Nanobody substitutions against an archaeal peroxiredoxin

An aspartate in a helix of the target, a thioredoxin-dependent peroxiredoxin from Archaea, stood out in the binding site, with arginine, threonine and lysine residues of the starting nanobody gathered around it. Beside it lay a largely hydrophobic stretch of strands. The structures and binding effects described here were computed and would need confirming by experiment.

Target sequence: MASLLAPGTVAPDFTARDQDGNPVRLEDLRGRPVVLYFYPADDTPGCTREACAFRDRIEAFRSAGALVFGVSTQDEASHREFRDKYALNFPLLADPTKELSRRYNALGLLGVAKRVTYVIGPEGTIRAAFQKVDPKAHEREALRAVAAIQGGTP

Starting nanobody: QVQLQESGGGLVQAGGSLRLSCAASGRTLYGYTFGWFRQAPGTEREFVAAIDWYFGKTYYADSVKGRFTISIDKAKNTVYLQMNSLKPEDTAVYYCAASKSWSDPRSMKYWGQGTQVTVSS

Predicted complex (target, then binder):
């Protein structure tokens, strides 16, 4: 099991499609903090709690200028169903080739993503990386890290 | 890079409605603000409406508030401008625009070719 990418590391670039087929390339998001959170599977209790926590706090990320993306190794259709079922309001990136998850050391041994979260600064470097047992901790810690980018006190 | 193509312009009588479409393409549309501007002959290009692709936050010029609605369909990569209660003074070439500016939706850098809207009395 590879350890998380360390703060200060240049975030690996990627291109992926969201649940609606919209392409996203990380390099094109420079100038904004990016929260990239990996999760094992759509529509499971822990992953649903995590996604709903981000959904419910999306205005806080908007106010801080940050974009949130969820990632799992399931396809666009699975993500679309998950988005619709829980009225998610942020993109879910499909990683069926597992390459995005692998580049971020977020691929588990069983071919599903680990529950890990990266906060990428507007300059494209990793500012925070964490793996928490509590699915809801990922939203809280991501927002804290985004706030620190905006010059917040630790 | 973002590429933009407008459609849906035409001739409509005063009080009528028209929907403009802007097909967007690029490597990444997230992070862009999209907007509509208009220009009548002999005038400067005027802001009409804007929407943030990711969050859906909308902005309108006072002259169109309550009559025009900007929206997006992310599955079709399309920005719409629904124009209701049209007046002759709405006659203009309408341009779709986009900017990668993170903080100012009015700082548009990419432009479509424009579509003519003509509102008759």
């Amino acid at each position: 099991m590879a350890s998380l990418l360390a703060p200060g590391t240049v975030a690996p670039d990627f291109t992926a499609r969201d649940q609606d087929g919209n392409p996203v390339r990380l390099e094109d998001l420079r100038g904004r903090p990016v929260v990239l959170y990996f999760y094992p599977a759509d529509d499971t209790p822990g992953c649903t709690r995590e996604a709903c926590a981000f959904r419910d706090r999306i205005e806080a990320f908007r106010s801080a200028g940050a974009l949130v993306f969820g990632v799992s190794t399931q396809d666009e259709a699975s993500h679309r169903e998950f988005r619709d079922k829980y009225a998610l309001n942020f993109p879910l990136l499909a990683d069926p080739t597992k390459e995005l998850s692998r580049r971020y050391n977020a691929l588990g041994l069983l071919g599903v993503a680990k529950r890990v979260t990266y906060v990428i600064g507007p300059e494209g470097t990793i500012r925070a990386a964490f793996q928490k047992v509590d699915p809801k901790a990922h939203e809280r810690e991501a927002l804290r890290a985004v706030a620190a980018i905006q010059g917040g006190t630790p | 890079q973002v590429q933009l193509q407008e459609s849906g312009g035409g001739l409509v009588q005063a009080g009528g409605s028209l929907r403009l479409s802007c097909a967007a393409s690029g490597r990444t549309l997230y992070g862009y603000t999209f907007g509509w501007f208009r220009q009548a002959p002999g005038t400067e290009r005027e802001f009409v409406a804007a929407i943030d692709w990711y969050f859906g936050k909308t902005y309108y010029a006072d002259s169109v508030k309550g009559r025009f609605t900007i929206s997006i369909d992310k599955a079709k990569n399309t920005v719409y401008l629904q124009m209701n209660s049209l007046k002759p003074e709405d006659t203009a070439v309408y341009y779709c625009a986009a900017s990668k500016s993170w903080s100012d939706p009015r700082s548009m850098k990419y432009w479509g070719q424009g579509t003519q809207v003509t509102v008759s009395s």

Numbering runs sequentially along each chain, without an antibody scheme. All substitutions were in the binder, and each design was built on and compared with the reference, the best design up to that point.

The first design carried F55Y in CDR2, where phenylalanine packed against target I58, R62 and L67. The variant showed essentially unchanged predicted binding. Tyrosine added hydrogen bonds to the target backbone at R62 and A66 but left L67, while binder Y54 and W102 also lost some packing. Gains and losses may have cancelled, and the reference stayed.

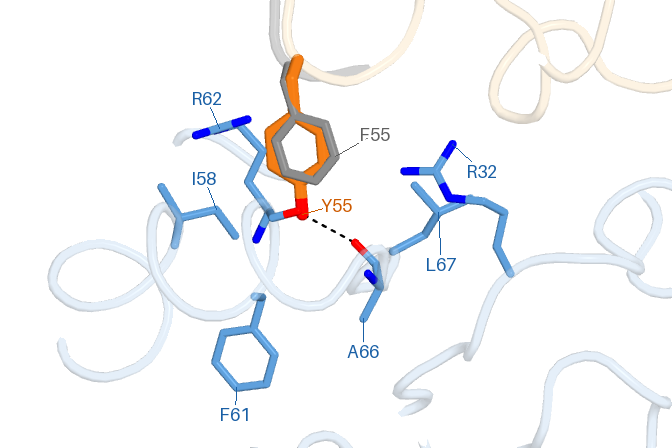
F55Y near target I58, R62, A66 and L67, with the old side chain gray, the new one orange and target residues blue. Dashes in these pictures mark polar contacts in a single prediction; only those that persist from model to model count as bonds in the text.

Y54L replaced a CDR2 tyrosine that lay against target L67, V68, F90 and P91 and hydrogen-bonded to the V68 backbone. With Y54L, predicted affinity fell sharply. Leucine reached only L67 and P91, suggesting that this patch needed the broad ring and its hydroxyl as well as hydrophobicity.

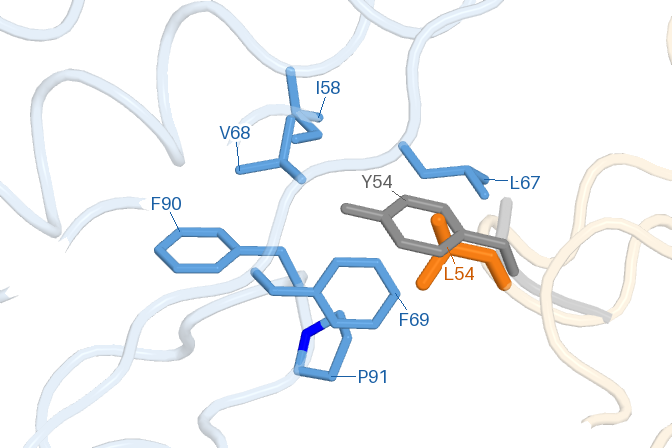
Y54L among target L67, V68, F90 and P91.

T28S+F55Y+S99G came next. T28 in CDR1 had touched target V24 and hydrogen-bonded to D28, the helical aspartate, and to the R25 backbone. F55 had sat against I58, R62 and L67, and S99 in CDR3 had no lasting contact. This variant showed better predicted binding and became the reference. Serine stayed near target V24 and D28 and bonded to the P23 backbone, and Y55 again bonded to R62 and A66. Binder R27 gained a salt bridge to target E27, and K100 a bond to the R30 backbone. Since F55Y alone had been neutral, the gain probably involved the other substitutions, though neither was isolated.

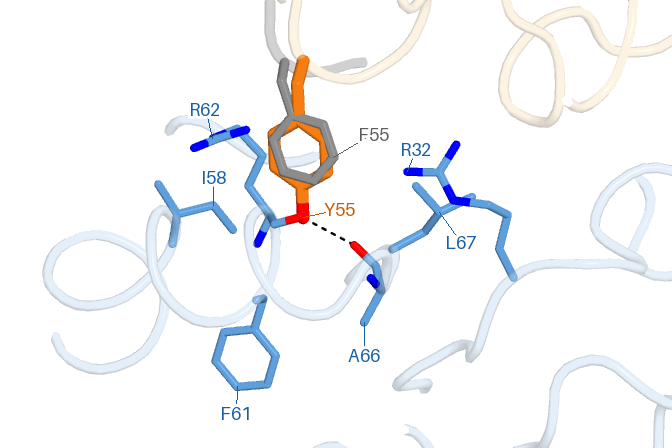
F55Y within T28S+F55Y+S99G, beside target I58, R62, A66 and L67.

The binder was then altered by G31A+Y32F+K57T. In CDR1, G31 had grazed target D28, L29 and L67, and Y32 had grazed D28, while K57 in CDR2 lay near the like-charged target R62. The modelled grip stayed about the same, and the set was not kept. Alanine settled against target L29, phenylalanine made no persistent contact and threonine only brushed R62. Binder R27 lost its bridge to E27. Opposing effects could have been hidden in the total.

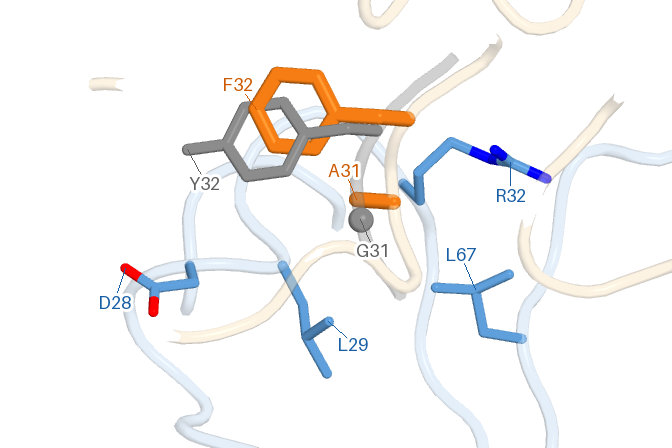
G31A and Y32F near target D28, L29 and L67.

K100W changed the CDR3 lysine that hydrogen-bonded to the target backbone at D28 and R30. The prediction classed it as strongly affinity-reducing. Tryptophan kept the R30 bond and packed on target R30 and G31, but lost the D28 bond. A flexible, charged amine probably suited these exposed backbone carbonyls better than a rigid ring.

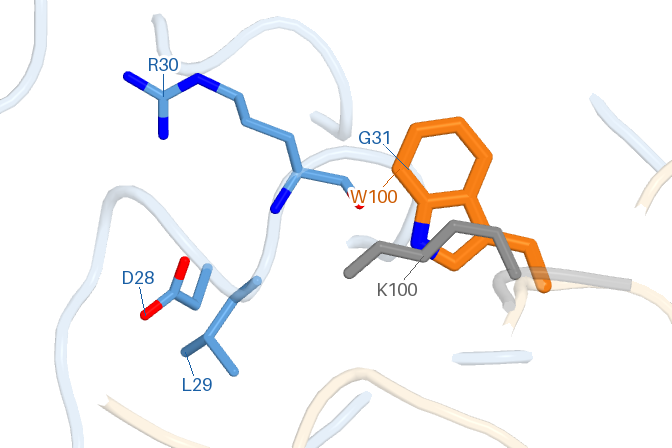
K100W beside target D28, R30 and G31.

D52Y replaced the CDR2 aspartate that formed a salt bridge with target R32. According to the prediction, it made the binder much worse at holding the target. The nanobody took a different pose, with Y52 bonded to target D18 and resting on N22. Lost charge pairing, added bulk or both may have unsettled the original arrangement.

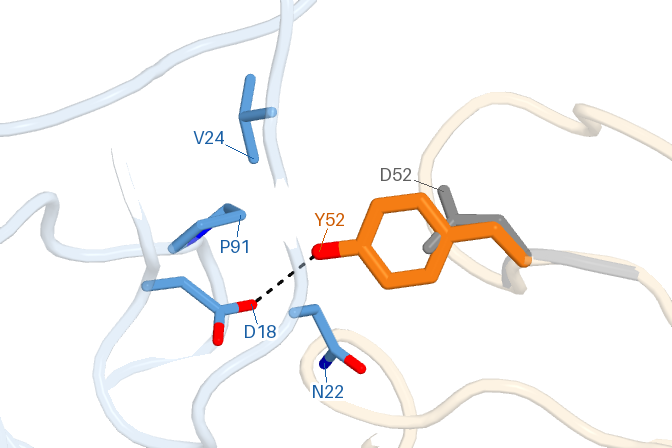
D52Y near target D18 and N22, with the old binder laid onto the new pose.

S28Y was made where serine touched target V24 and hydrogen-bonded to P23 and D28. The variant showed reduced predicted binding. Tyrosine spread over target T15, P23, V24, R25 and D28 without those bonds, and binder R27 lost its E27 bridge and D28 packing. The wider contact apparently did not repay the lost polar interactions.

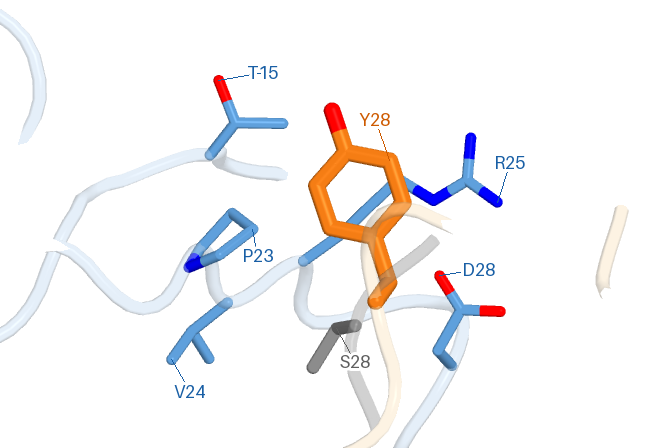
S28Y against target T15, P23, V24, R25 and D28.

W102Y changed a CDR3 tryptophan that had no stable target contact in the reference. Predicted affinity stayed about where it was. Tyrosine found no partner either, which probably explained the indifference, and tryptophan was retained.

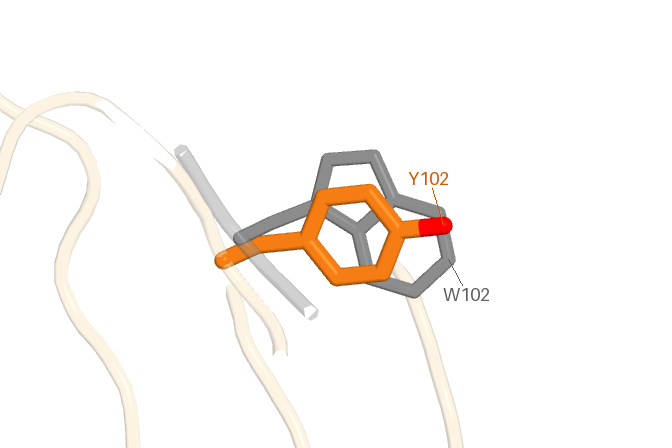
W102Y, with no target residue close enough to be drawn.

Y30A shortened a CDR1 tyrosine that hydrogen-bonded to target D18 and packed on V24, F69 and P91. The variant showed poorer binding in the model. Alanine gave up all of these and merely skimmed target L29 and L67. The tyrosine had likely served both to cover hydrophobic surface and to reach the carboxylate at its edge.

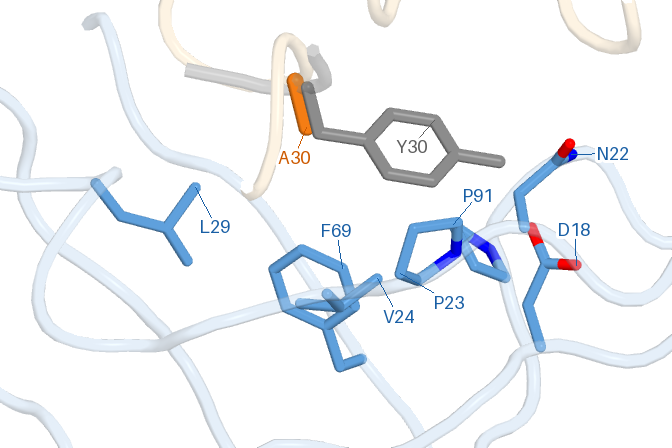
Y30A near target D18, V24, F69 and P91.

Y30L+Y54M+Y55Q exchanged three tyrosines together. Y30 had engaged target D18, V24, F69 and P91, Y54 had covered L67, V68, F69 and P91, and Y55 had met I58, R62 and A66. The predicted grip was greatly loosened. No reliable pose emerged, so new contacts could not be read. The result fitted a need for aromatic rings here without showing which loss mattered most.

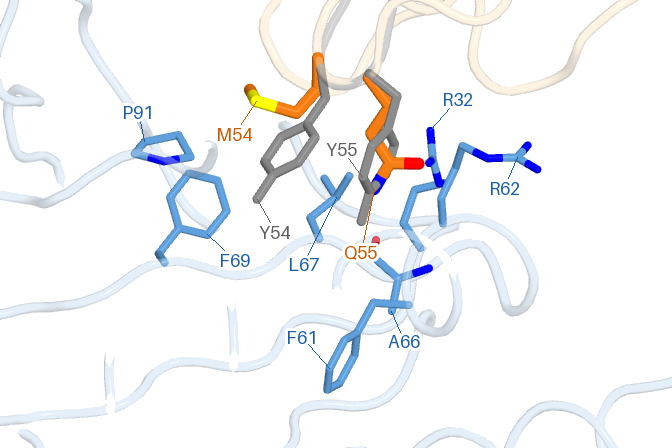
Y54M and Y55Q near target R62, A66, L67, F69 and P91, with the variant laid onto the earlier design's pose.

In Y32F+D52E+K100N, the outgoing Y32 had lightly touched target D28, D52 had paired with R32, and K100 had bonded to the D28 and R30 backbone. The combination was classed as affinity-reducing in the prediction. Phenylalanine still grazed D28, but glutamate lost the salt bridge despite keeping the charge, and asparagine scarcely reached R30. Side-chain length may have mattered at both polar positions, though their effects were not separated.

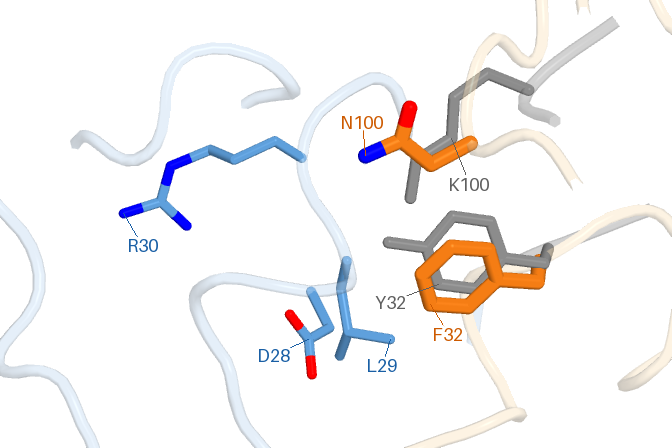
K100N and Y32F near target D28, L29 and R30.

K57T was then made alone, replacing the lysine near target R62. According to the prediction, the binder became better at holding the target, and this design became the reference. Threonine hardly touched R62, so relief of repulsion between positive charges was the likely cause. In hindsight, G31A+Y32F may have masked this benefit earlier.

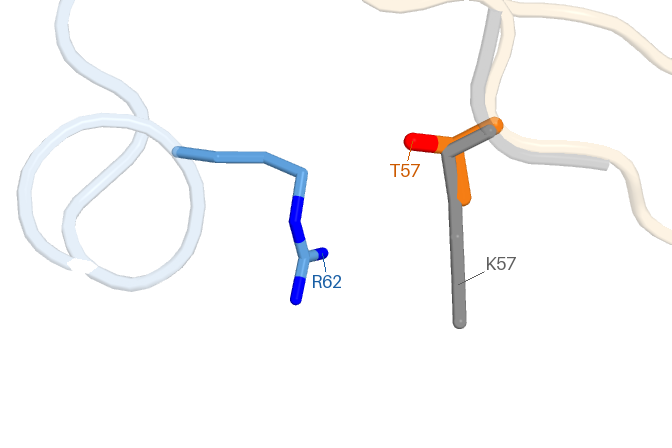
K57T beside target R62.

L29F changed a CDR1 leucine with no sustained target contact. The variant showed improved predicted binding and was carried forward as the reference. Phenylalanine made no steady contact either, but neighbouring S28 shifted, trading its bond to the target P23 backbone for bonds to the R25 backbone and to D28. The larger residue may have helped indirectly by shaping the loop.

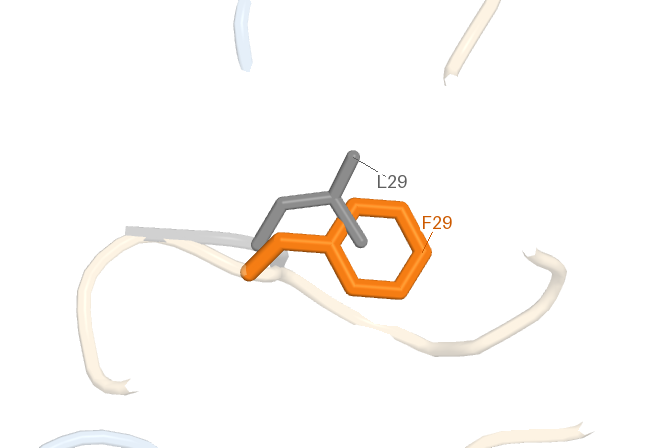
L29F, with no target residue near enough to be drawn.

S28V replaced that serine, which now packed on target P23 and V24 and hydrogen-bonded to R25 and D28. With S28V, computed affinity dropped steeply. Valine only packed against target N22 and P23, and binder Y30 lost contacts it had been making with N22. The similarly shaped threonine had formed hydrogen bonds here, so the missing hydroxyl was the likelier problem. Together with S28Y, this suggested a need for a hydroxyl on a short side chain.

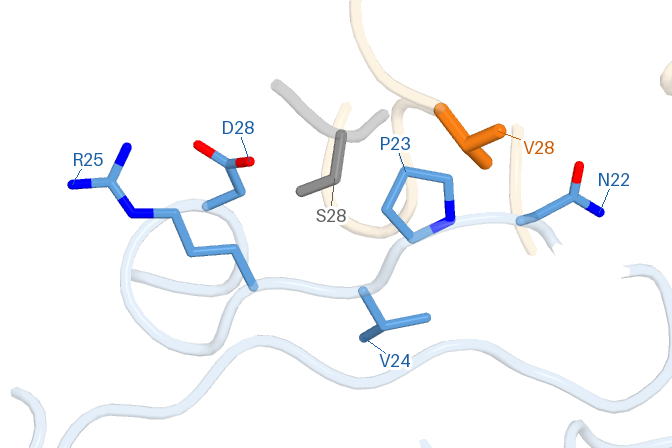
S28V near target N22, P23, R25 and D28.

G31Y put a ring on the CDR1 glycine that lay just within reach of target D28, L29 and L67. The variant showed far poorer predicted binding. The model gave no dependable pose and thus no contacts to explain it. Crowding was plausible, since the much smaller alanine had been accommodated within an earlier combination.

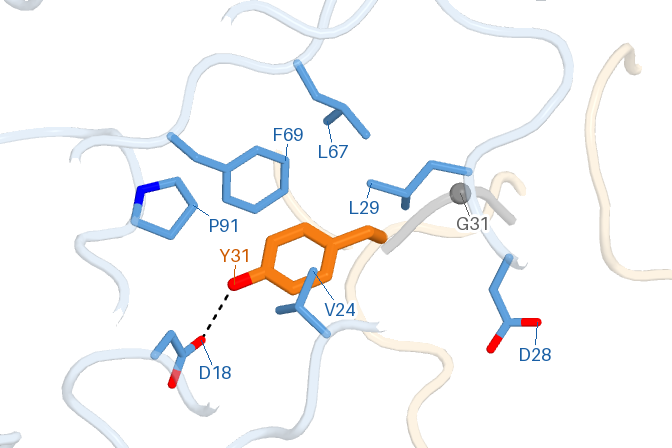
G31Y near target D28, L29 and L67.

The best design overall was T28S+L29F+F55Y+K57T+S99G. It was predicted to bind far better than the starting nanobody, with a confidently modelled interface.

Final nanobody: QVQLQESGGGLVQAGGSLRLSCAASGRSFYGYTFGWFRQAPGTEREFVAAIDWYYGTTYYADSVKGRFTISIDKAKNTVYLQMNSLKPEDTAVYYCAAGKSWSDPRSMKYWGQGTQVTVSS

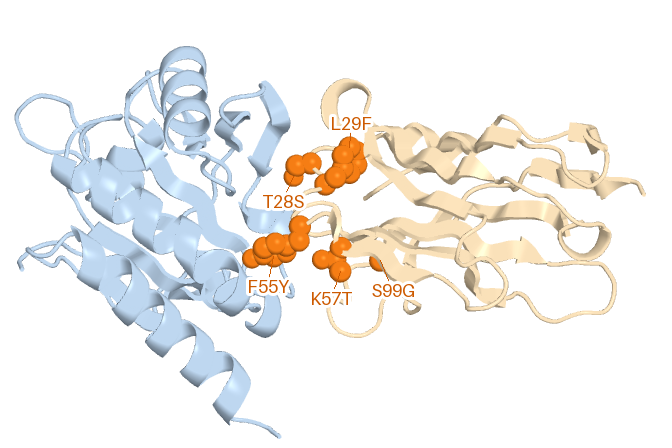
The whole final complex, with the target pale blue, the binder pale orange and side chains that differ from the start as orange spheres.

The predictions favored tyrosines at binder positions 30 and 54, covering the target surface around V24, L67, F69 and P91 while hydrogen-bonding to D18 and the V68 backbone. Position 55 accepted phenylalanine or tyrosine beside target R62. Around target D28, they favored a short hydroxyl-bearing residue at binder 28 and lysine at 100, with binder R27, never varied, supplying a salt bridge. Aspartate at 52 suited target R32, a neutral threonine at 57 suited R62, and phenylalanine at 29 appeared to support CDR1. Position 102 tolerated tryptophan or tyrosine. The predictions disfavored smaller replacements for Y30 or Y54, bulky rings at 28, 31, 52 or 100, loss of the hydroxyl at 28, and a positive charge at 57 facing target R62.